Designing a minibinder against elongation factor Ts

The starting design is a helical minibinder of 94 residues that has no reliably predicted way of sitting on its target, elongation factor Ts from Thermus thermophilus. Every structure and every effect on binding here is a computed estimate, plausible perhaps, but not measured.

Target sequence: MSQTELIKKLREATGAGMMDVKRALEDAGWDEEKAVQLLRERGAMKAAKKADREAREGIIGHYIHHNQRVGVLVELNCETDFVARNELFQNLAKDLAMHIAMMNPRYVSAEEIPAEELEKERQIYIQAALNEGKPQQIAEKIAEGRLKKYLEEVVLLEQPFVKDDKVKVKELIQQAIAKIGENIVVRRFCRFELGA

Starting binder sequence: DADAELDRLDAELRELFAEFARLADPRSTQADLIADYYREVQRERAAYDRRDFRHLSPEERERARFSMSMKLKGAIRALRHIIRQAIDEIRARQ

Here is the predicted structure of the unmutated complex.
């Protein structure tokens, strides 16, 4: 694959600017996998610089399944009404609403999980490992791994994205922040399932 | 070529969906959501196959085809993962 073709591929795959992609490829010695990792790290840094900005504009994304038994509303915030009307931003809200319908998260972020709930889950995993005959220190390591899987199950930002499981939802948002240049936040969501 | 990879991925997805359909309760919310996503992916593949790029320059054509194929491959891989997890969960209950 030529250098020009690889630049095009990574621009499409990551949404990063041409100069950022070219610089990442040069820094990675034109290794695609290393360049993707660098772009992720640099995009996360850009998003972190914007994370404390107030984001009070945005849209309510929605998804109602055609059988009318599942419905989702999601509040996606940005800084200006200009970005709220942006096609990339609106498509992100649509994608997040469908993702929530499919993956059924309970929380936006890990920080929203009550400490009591996390400790209860942790103790269940520790006790299960101890019952299998594992020493205490090994049981605690097993529980840490299982707790990570629990976060990926119930926390929106930690879930693999429904349209590309190589990207977490938080990374999808970080990519949008890097491309748009405004802070973007999932404020809240609700999911209704008939009879649940 | 790019269409050969799409054909391979689509064939794998079709096989997994058929297996899921045999195992799943057809009345479940999960089965209905998965079936709808599967139909959406099939519609997107059909649209990709029918796309007329003749009004675009050669460079624009390549860009459009690449972008559409990458999006479609990503969706197929993600749905494959979802279906495989659903199958694993059903079998764990047996």
């Amino acid at each position: 694959m030529s250098q020009t073709e690889l630049i095009k591929k990574l621009r499409e795959a990551t949404g990063a600017g041409m100069m950022d992609v070219k610089r990442a490829l040069e820094d990675a010695g034109w290794d695609e996998e290393k360049a993707v990792q660098l772009l992720r790290e640099r995009g996360a840094m850009k998003a972190a610089k914007k994370a404390d900005r107030e984001a009070r504009e945005g849209i309510i994304g929605h998804y109602i399944h055609h059988n009318q038994r599942v419905g989702v509303l999601v509040e996606l915030n940005c800084e200006t009404d200009f970005v709220a009307r942006n096609e990339l931003f609106q498509n992100l809200a649509k994608d997040l609403a469908m993702h929530i319908a499919m993956m059924n998260p309970r929380y936006v972020s890990a920080e929203e999980i009550p400490a009591e709930e996390l400790e209860k889950e942790r103790q269940i995993y520790i006790q299960a490992a101890l019952n299998e005959g594992k020493p205490q220190q090994i049981a605690e390591k097993i529980a840490e791994g299982r707790l990570k899987k629990y976060l990926e199950e119930v926390v929106l930002l930690e879930q693999p994205f429904v349209k590309d499981d190589k990207v977490k939802v938080k990374e999808l948002i970080q990519q949008a922040i890097a491309k748009i240049g405004e802070n973007i936040v999932v404020r809240r969501f609700c999911r209704f399932e008939l009879g649940a | 070529d790019a269409d050969a990879e799409l054909d391979r991925l689509d064939a794998e997805l079709r096989e997994l969906f058929a297996e899921f359909a045999r195992l799943a309760d057809p009345r479940s919310t999960q089965a209905d959501l998965i079936a709808d996503y599967y139909r959406e992916v099939q519609r997107e593949r059909a649209a990709y196959d029918r796309r007329d790029f003749r009004h675009l320059s050669p460079e624009e054509r390549e860009r459009a085809r690449f972008s559409m194929s990458m999006k479609l491959k990503g969706a197929i891989r993600a749905l494959r993962h979802i279906i495989r997890q659903a199958i694993d969960e059903i079998r764990a209950r047996q």

Each mutant is made from the best design so far, called the template, and compared with it. Mutations are always in the binder.

Problem: What do Gln30Lys, Ala75Met and His81Arg do to the starting design?

Solution: They are predicted to be very helpful, and this mutant becomes the template. The binder now takes a definite position. On helix 2, Lys30 hydrogen-bonds to the backbone of target Met102. On helix 3, Met75 forms a backbone-to-backbone hydrogen bond with target Lys163, and Arg81 rests against target Pro160 and Asp165. Anchoring both helices may settle the pose, though no single mutation can be credited.

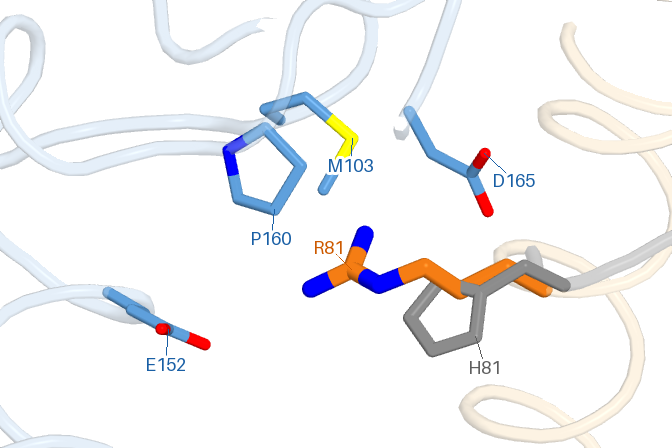
His81Arg, with the old side chain gray, the new one orange, and target Met103, Glu152, Pro160 and Asp165 blue. These views use one predicted model apiece and draw its polar contacts as dashes; the text counts only contacts that most of the models share.

Problem: How do Glu59Gln and Lys71Pro, both in helix 3, fare?

Solution: The pair is predicted to be harmless but no improvement, so the template stays. Gln59 gains a hydrogen bond to target Glu5, while binder Asp36 loses one to target His66. Position 71 makes no lasting contact as either residue.

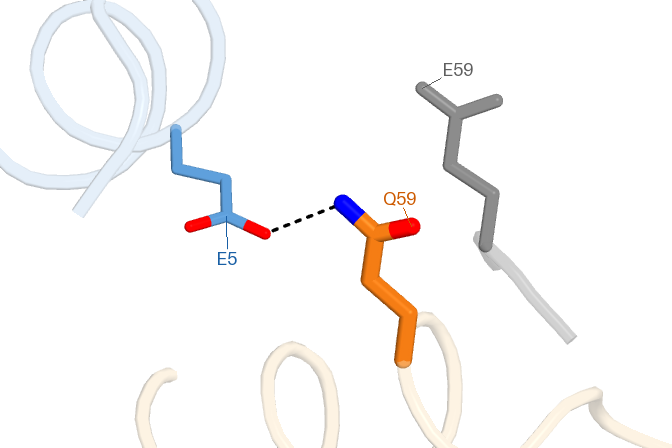
Glu59Gln near target Glu5, with the old binder laid onto the new pose.

Problem: What follows from Ile34Leu, Tyr37Asn and Arg81Lys?

Solution: This set is predicted to be very harmful, and the binder can no longer be placed with confidence. In the template, Ile34 and Tyr37 on helix 2 cover target Met102, and Tyr37 also contacts target Val162 and bonds to its backbone. Small, polar asparagine probably covers this greasy patch poorly, although the other mutations may share the blame.

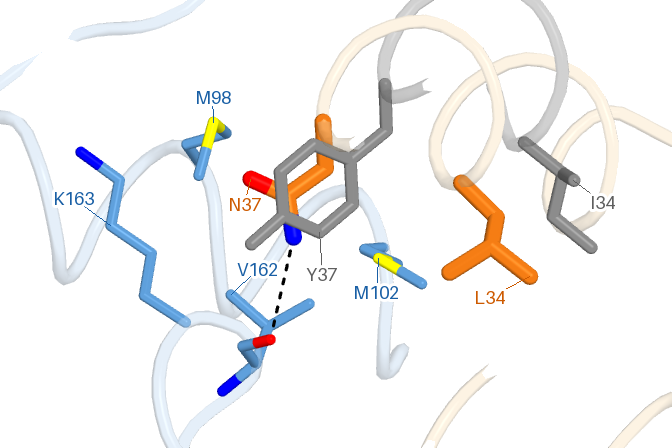
Tyr37Asn and Ile34Leu, with target Met98, Met102, Val162 and Lys163.

Problem: What is the effect of Asp32Ser with Ser67Ala?

Solution: Predicted to be slightly helpful, both are carried forward. Ser32 on helix 2 keeps the aspartate's hydrogen bonds to target His65 and Asn67 and adds one from its own backbone to His65, perhaps because a smaller residue can sit closer. Ala67 on helix 3 gives up a hydrogen bond to target Glu12 and only grazes it.

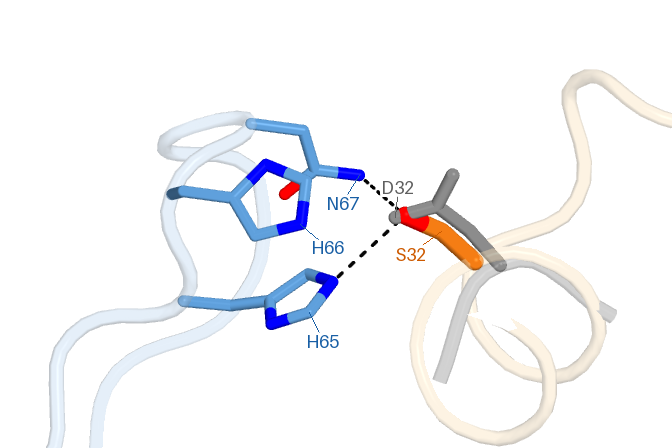
Asp32Ser beside target His65, His66 and Asn67.

Problem: How does the template respond to Met70Leu and Gly74Lys?

Solution: The prediction is neutral, and neither is kept. These helix 3 positions had little contact before. Now Leu70 lies against target Glu12 and Ala13, while Lys74 bonds to the Ala13 backbone and forms a salt bridge with target Asp164. Losses elsewhere may cancel the gains, as binder Arg63 stops resting on target Lys8 and Glu12.

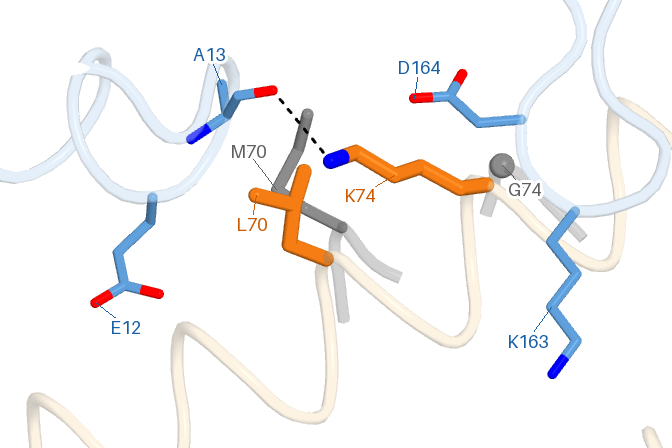
Gly74Lys and Met70Leu, with target Glu12, Ala13, Lys163 and Asp164.

Problem: What if Arg54Ser accompanies Met70Leu and Gly74Lys?

Solution: The trio is predicted to be harmless, without displacing the template. Position 54, in a loop, holds no contact before or after. Lys74 again pairs with target Asp164, but Leu70 only skims the surface and binder Arg63 loses its salt bridge to target Glu12.

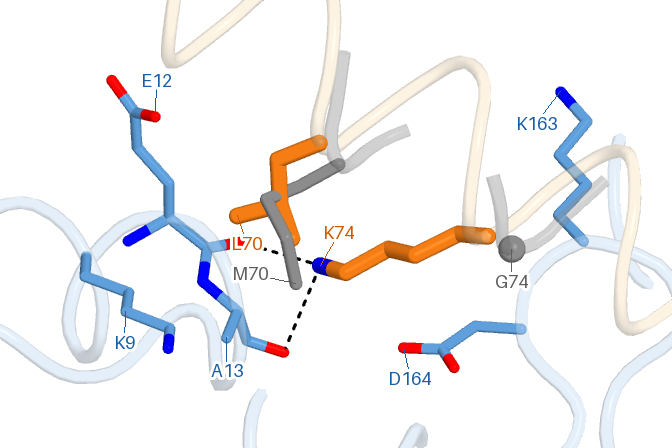
Gly74Lys and Met70Leu among target Lys9, Glu12, Ala13, Lys163 and Asp164.

Problem: What comes of Lys30Gln and Met75Gln?

Solution: They are predicted to be harmful. Lys30 lay along target Met102 and bonded to its backbone, whereas the shorter glutamine makes no stable contact. Gln75 gains a backbone hydrogen bond to target Lys163, which Met75 only brushes in this template, so position 30 is the likelier cause.

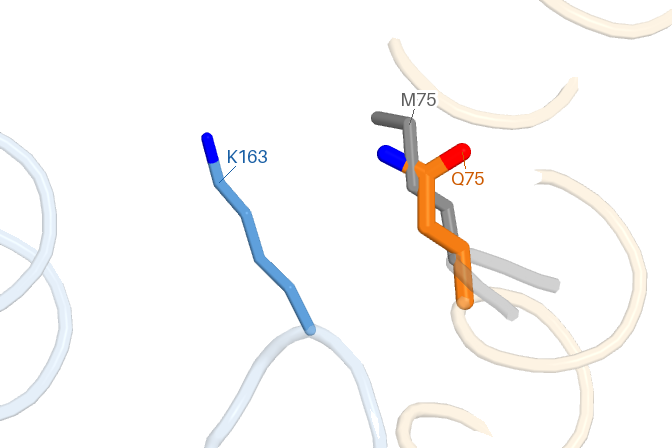
Met75Gln next to target Lys163.

Problem: How does a mutant with Thr29Asn, Phe66Gln and Ala78Ile compare?

Solution: A harmful effect is predicted. Asn29 on helix 2 keeps threonine's contacts with target Val70 and Glu193 and adds hydrogen bonds to Asn67, Arg69 and the Leu194 backbone. On helix 3, however, Gln66 loses the ring's packing against target Lys9 and Ala13, and Ile78 trades target Lys163 and Asp164 for Pro160, Val162 and Asp165. Binder Lys30 also loses its hydrogen bond. The added polar contacts apparently do not repay these changes.

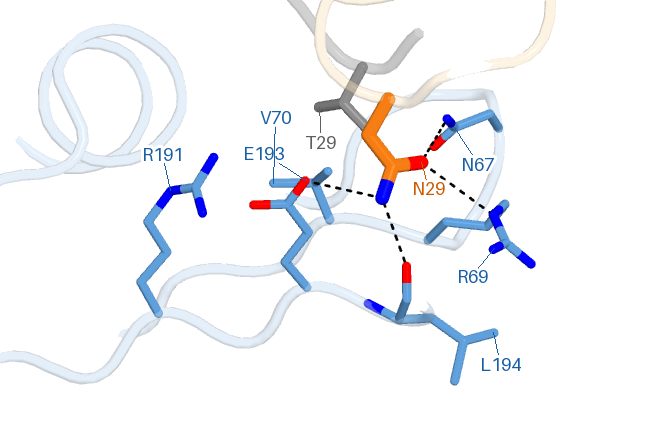
Thr29Asn, with target Asn67, Arg69, Val70, Glu193 and Leu194.

Problem: What do Glu59Tyr, Arg77Asn and Arg81Glu do on helix 3?

Solution: Together they are predicted to be slightly harmful. Tyr59 gains packing against target Glu5 and Lys8, and Asn77 removes a positive charge close to target Lys166. But Glu81 loses arginine's seat on target Pro160 and scarcely reaches Asp165, whose negative charge probably suits it poorly.

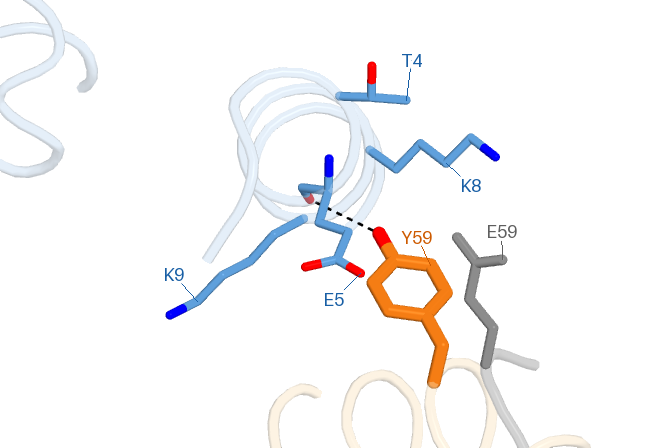
Glu59Tyr beside target Thr4, Glu5, Lys8 and Lys9.

Problem: What happens with the aromatic mutations Lys30Phe, Phe66Trp and Met75Tyr?

Solution: They are predicted to be very harmful. Each ring finds a target surface: Phe30 on Met102, Trp66 on Lys8, Lys9 and Glu12, and Tyr75 on Lys163. Yet a phenylalanine side chain cannot donate lysine's hydrogen bond to the Met102 backbone. Binder Thr29 also loses its bond to target Glu193 and binder Ile34 leaves Met102, suggesting that helix 2 sits less well.

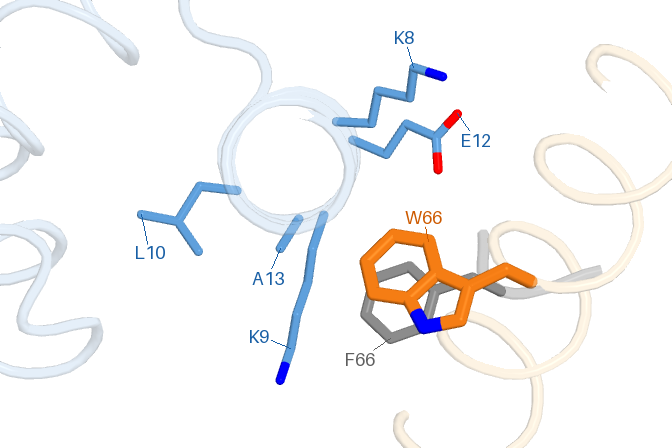
Phe66Trp, with target Lys8, Lys9, Glu12 and Ala13.

Problem: How do Thr29Ala and Arg63Ile fare?

Solution: The predicted effect is mildly harmful. Ala29 still touches target Glu193 but has no hydroxyl to bond with it, and no longer meets Val70. Ile63 on helix 3 lies against target Glu5 and Lys8, without arginine's salt bridge to Glu12. Either polar loss could account for the small cost.

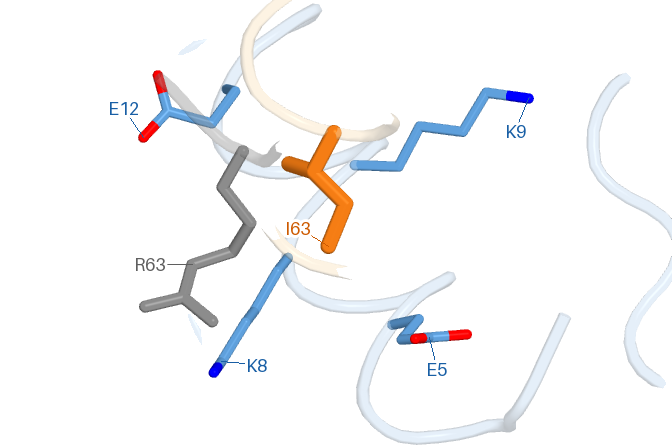
Arg63Ile among target Glu5, Lys8, Lys9 and Glu12.

Problem: What results from Ala2Asp, Glu40Gln and Arg81Trp?

Solution: The combination is predicted to be very harmful. Position 2 on helix 1 does not engage the target, and position 40 on helix 2 hardly does. Trp81 keeps target Pro160 but exchanges Asp165 for Met103, while binder Ile34 and Arg63 lose packing. A bulky neutral ring may fit this partly acidic site less well than flexible arginine.

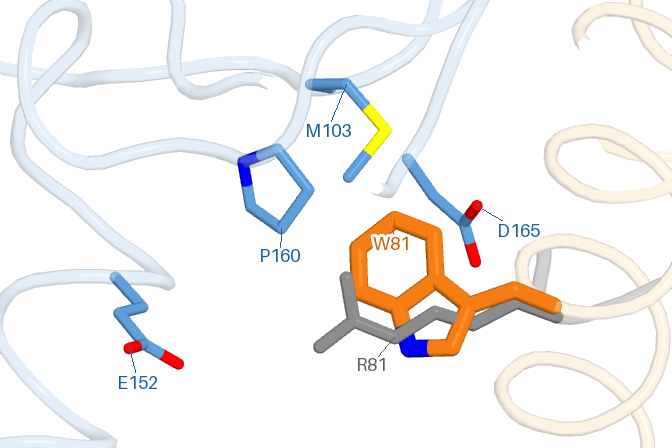
Arg81Trp, with target Met103, Glu152, Pro160 and Asp165.

Problem: What do Thr29Ala, Lys30Arg and Ser32Glu do on helix 2?

Solution: They are predicted to be strongly harmful, and the pose shifts. Arg30 leaves target Met102 for a salt bridge with Glu193, close to the like-charged Arg191. Glu32 pairs with target Arg69 but drops serine's bonds to His65, and Ala29 loses the hydrogen bond to Glu193. The new charge pairs may draw the helix out of place.

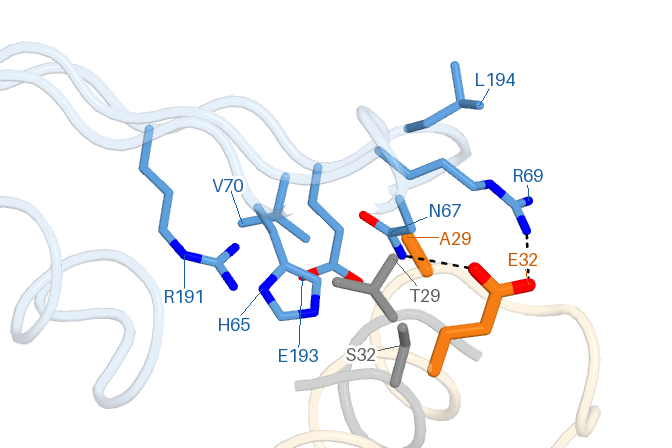
Thr29Ala and Ser32Glu, with target His65, Asn67, Arg69, Glu193 and Leu194.

Problem: How does the template take Tyr37Phe, Val41Tyr and Ile82Phe?

Solution: These mutations are predicted to be very harmful, leaving no dependable pose. Phe37 lacks the hydroxyl that probably bonded to the backbone of target Val162. Ile82 fitted against target Met102 and Met103, where a ring might crowd, and Val41 had no regular contact. Their effects cannot be separated.

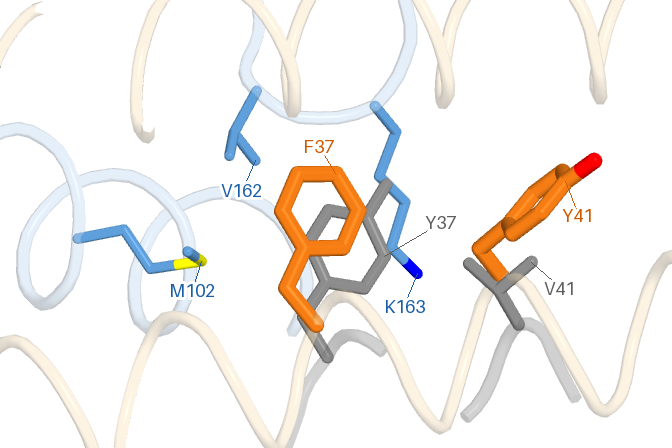
Tyr37Phe and Val41Tyr, with target Met102, Val162 and Lys163.

Problem: What is the effect of Arg50Ala, Gly74Lys and Ala78Ser?

Solution: They are predicted to be slightly helpful, and the mutant becomes the template. Where glycine barely reached the target, Lys74 bonds to the backbones of Glu12 and Ala13 and pairs with Asp164. Ser78 stays against target Lys163 and adds hydrogen bonds to the backbones of Asp164 and Asp165. Position 50 on helix 2 has no lasting contact either way. Since Lys74 brought no net gain alongside Leu70, the credit stays with the combination.

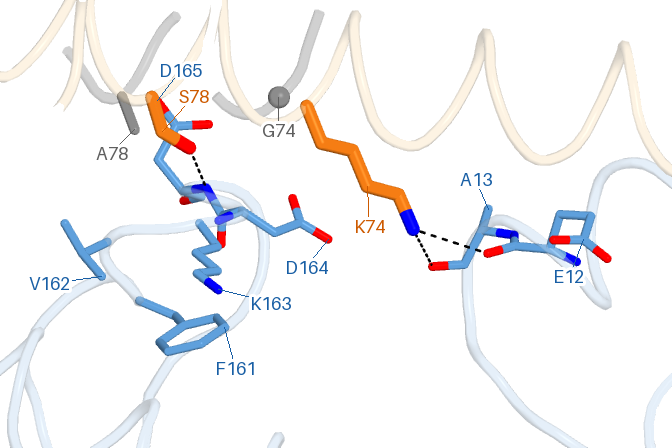
Ala78Ser and Gly74Lys, with target Glu12, Ala13, Lys163, Asp164 and Asp165.

Problem: What comes of Thr29Asn with Lys30Trp?

Solution: The pair is predicted to be harmless, with no real gain, and the template stands. Asn29 again adds hydrogen bonds to target Asn67, Arg69 and Leu194. Trp30 loses lysine's packing but keeps the bond to the backbone of target Met102, presumably through its ring NH. Binder Ser78 switches its hydrogen bonding to the backbone of target Phe161.

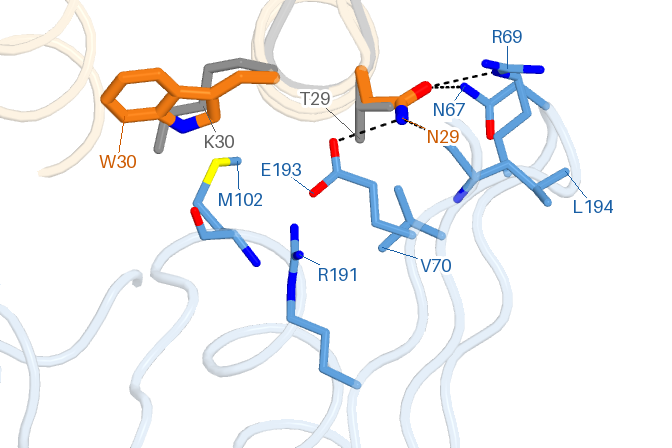
Thr29Asn and Lys30Trp, with target Asn67, Arg69, Met102, Glu193 and Leu194.

The best design overall carries Gln30Lys, Asp32Ser, Arg50Ala, Ser67Ala, Gly74Lys, Ala75Met, Ala78Ser and His81Arg. It is predicted to be far better than the start, with a confidently modelled interface.

Final binder sequence: DADAELDRLDAELRELFAEFARLADPRSTKASLIADYYREVQRERAAYDARDFRHLSPEERERARFAMSMKLKKMIRSLRRIIRQAIDEIRARQ

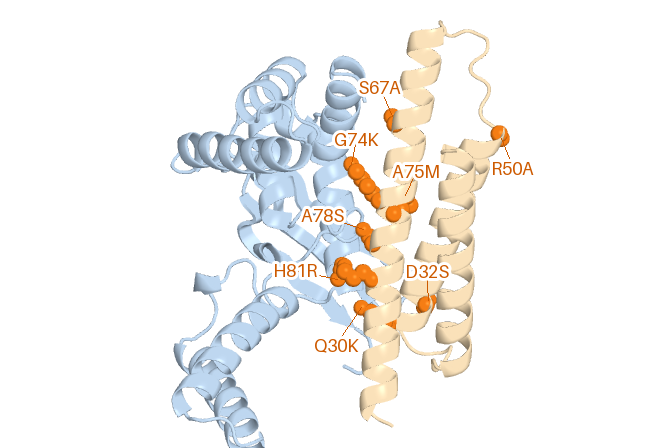
The final complex, with the target pale blue, the binder pale orange and side chains that differ from the start as orange spheres.

The predictions favor a binder that covers the target's hydrophobic patch at Met102, Met103 and Val162, here with Leu33, Ile34, Tyr37 and Ile82, and hydrogen-bonds to the backbone around it. Tyr37 does both jobs. Position 30 appears to need a donor that reaches the Met102 backbone, as lysine and tryptophan do and glutamine, phenylalanine and arginine do not. Small polar residues suit the neighboring positions: threonine or asparagine at 29 for target Glu193, and serine at 32 for target His65.

On helix 3, the predictions favor Phe66 against target Lys9 and Arg81 against target Pro160 and Asp165, with a modest gain from the set that places Lys74 and Ser78 by the target's acidic Asp164 and Asp165. They disfavor the mutants that replace Tyr37 or Arg81 or strip the polar group from position 29, although each of these also carries other mutations. Above all, they argue against adding rings or salt bridges at the expense of the contacts around target Met102.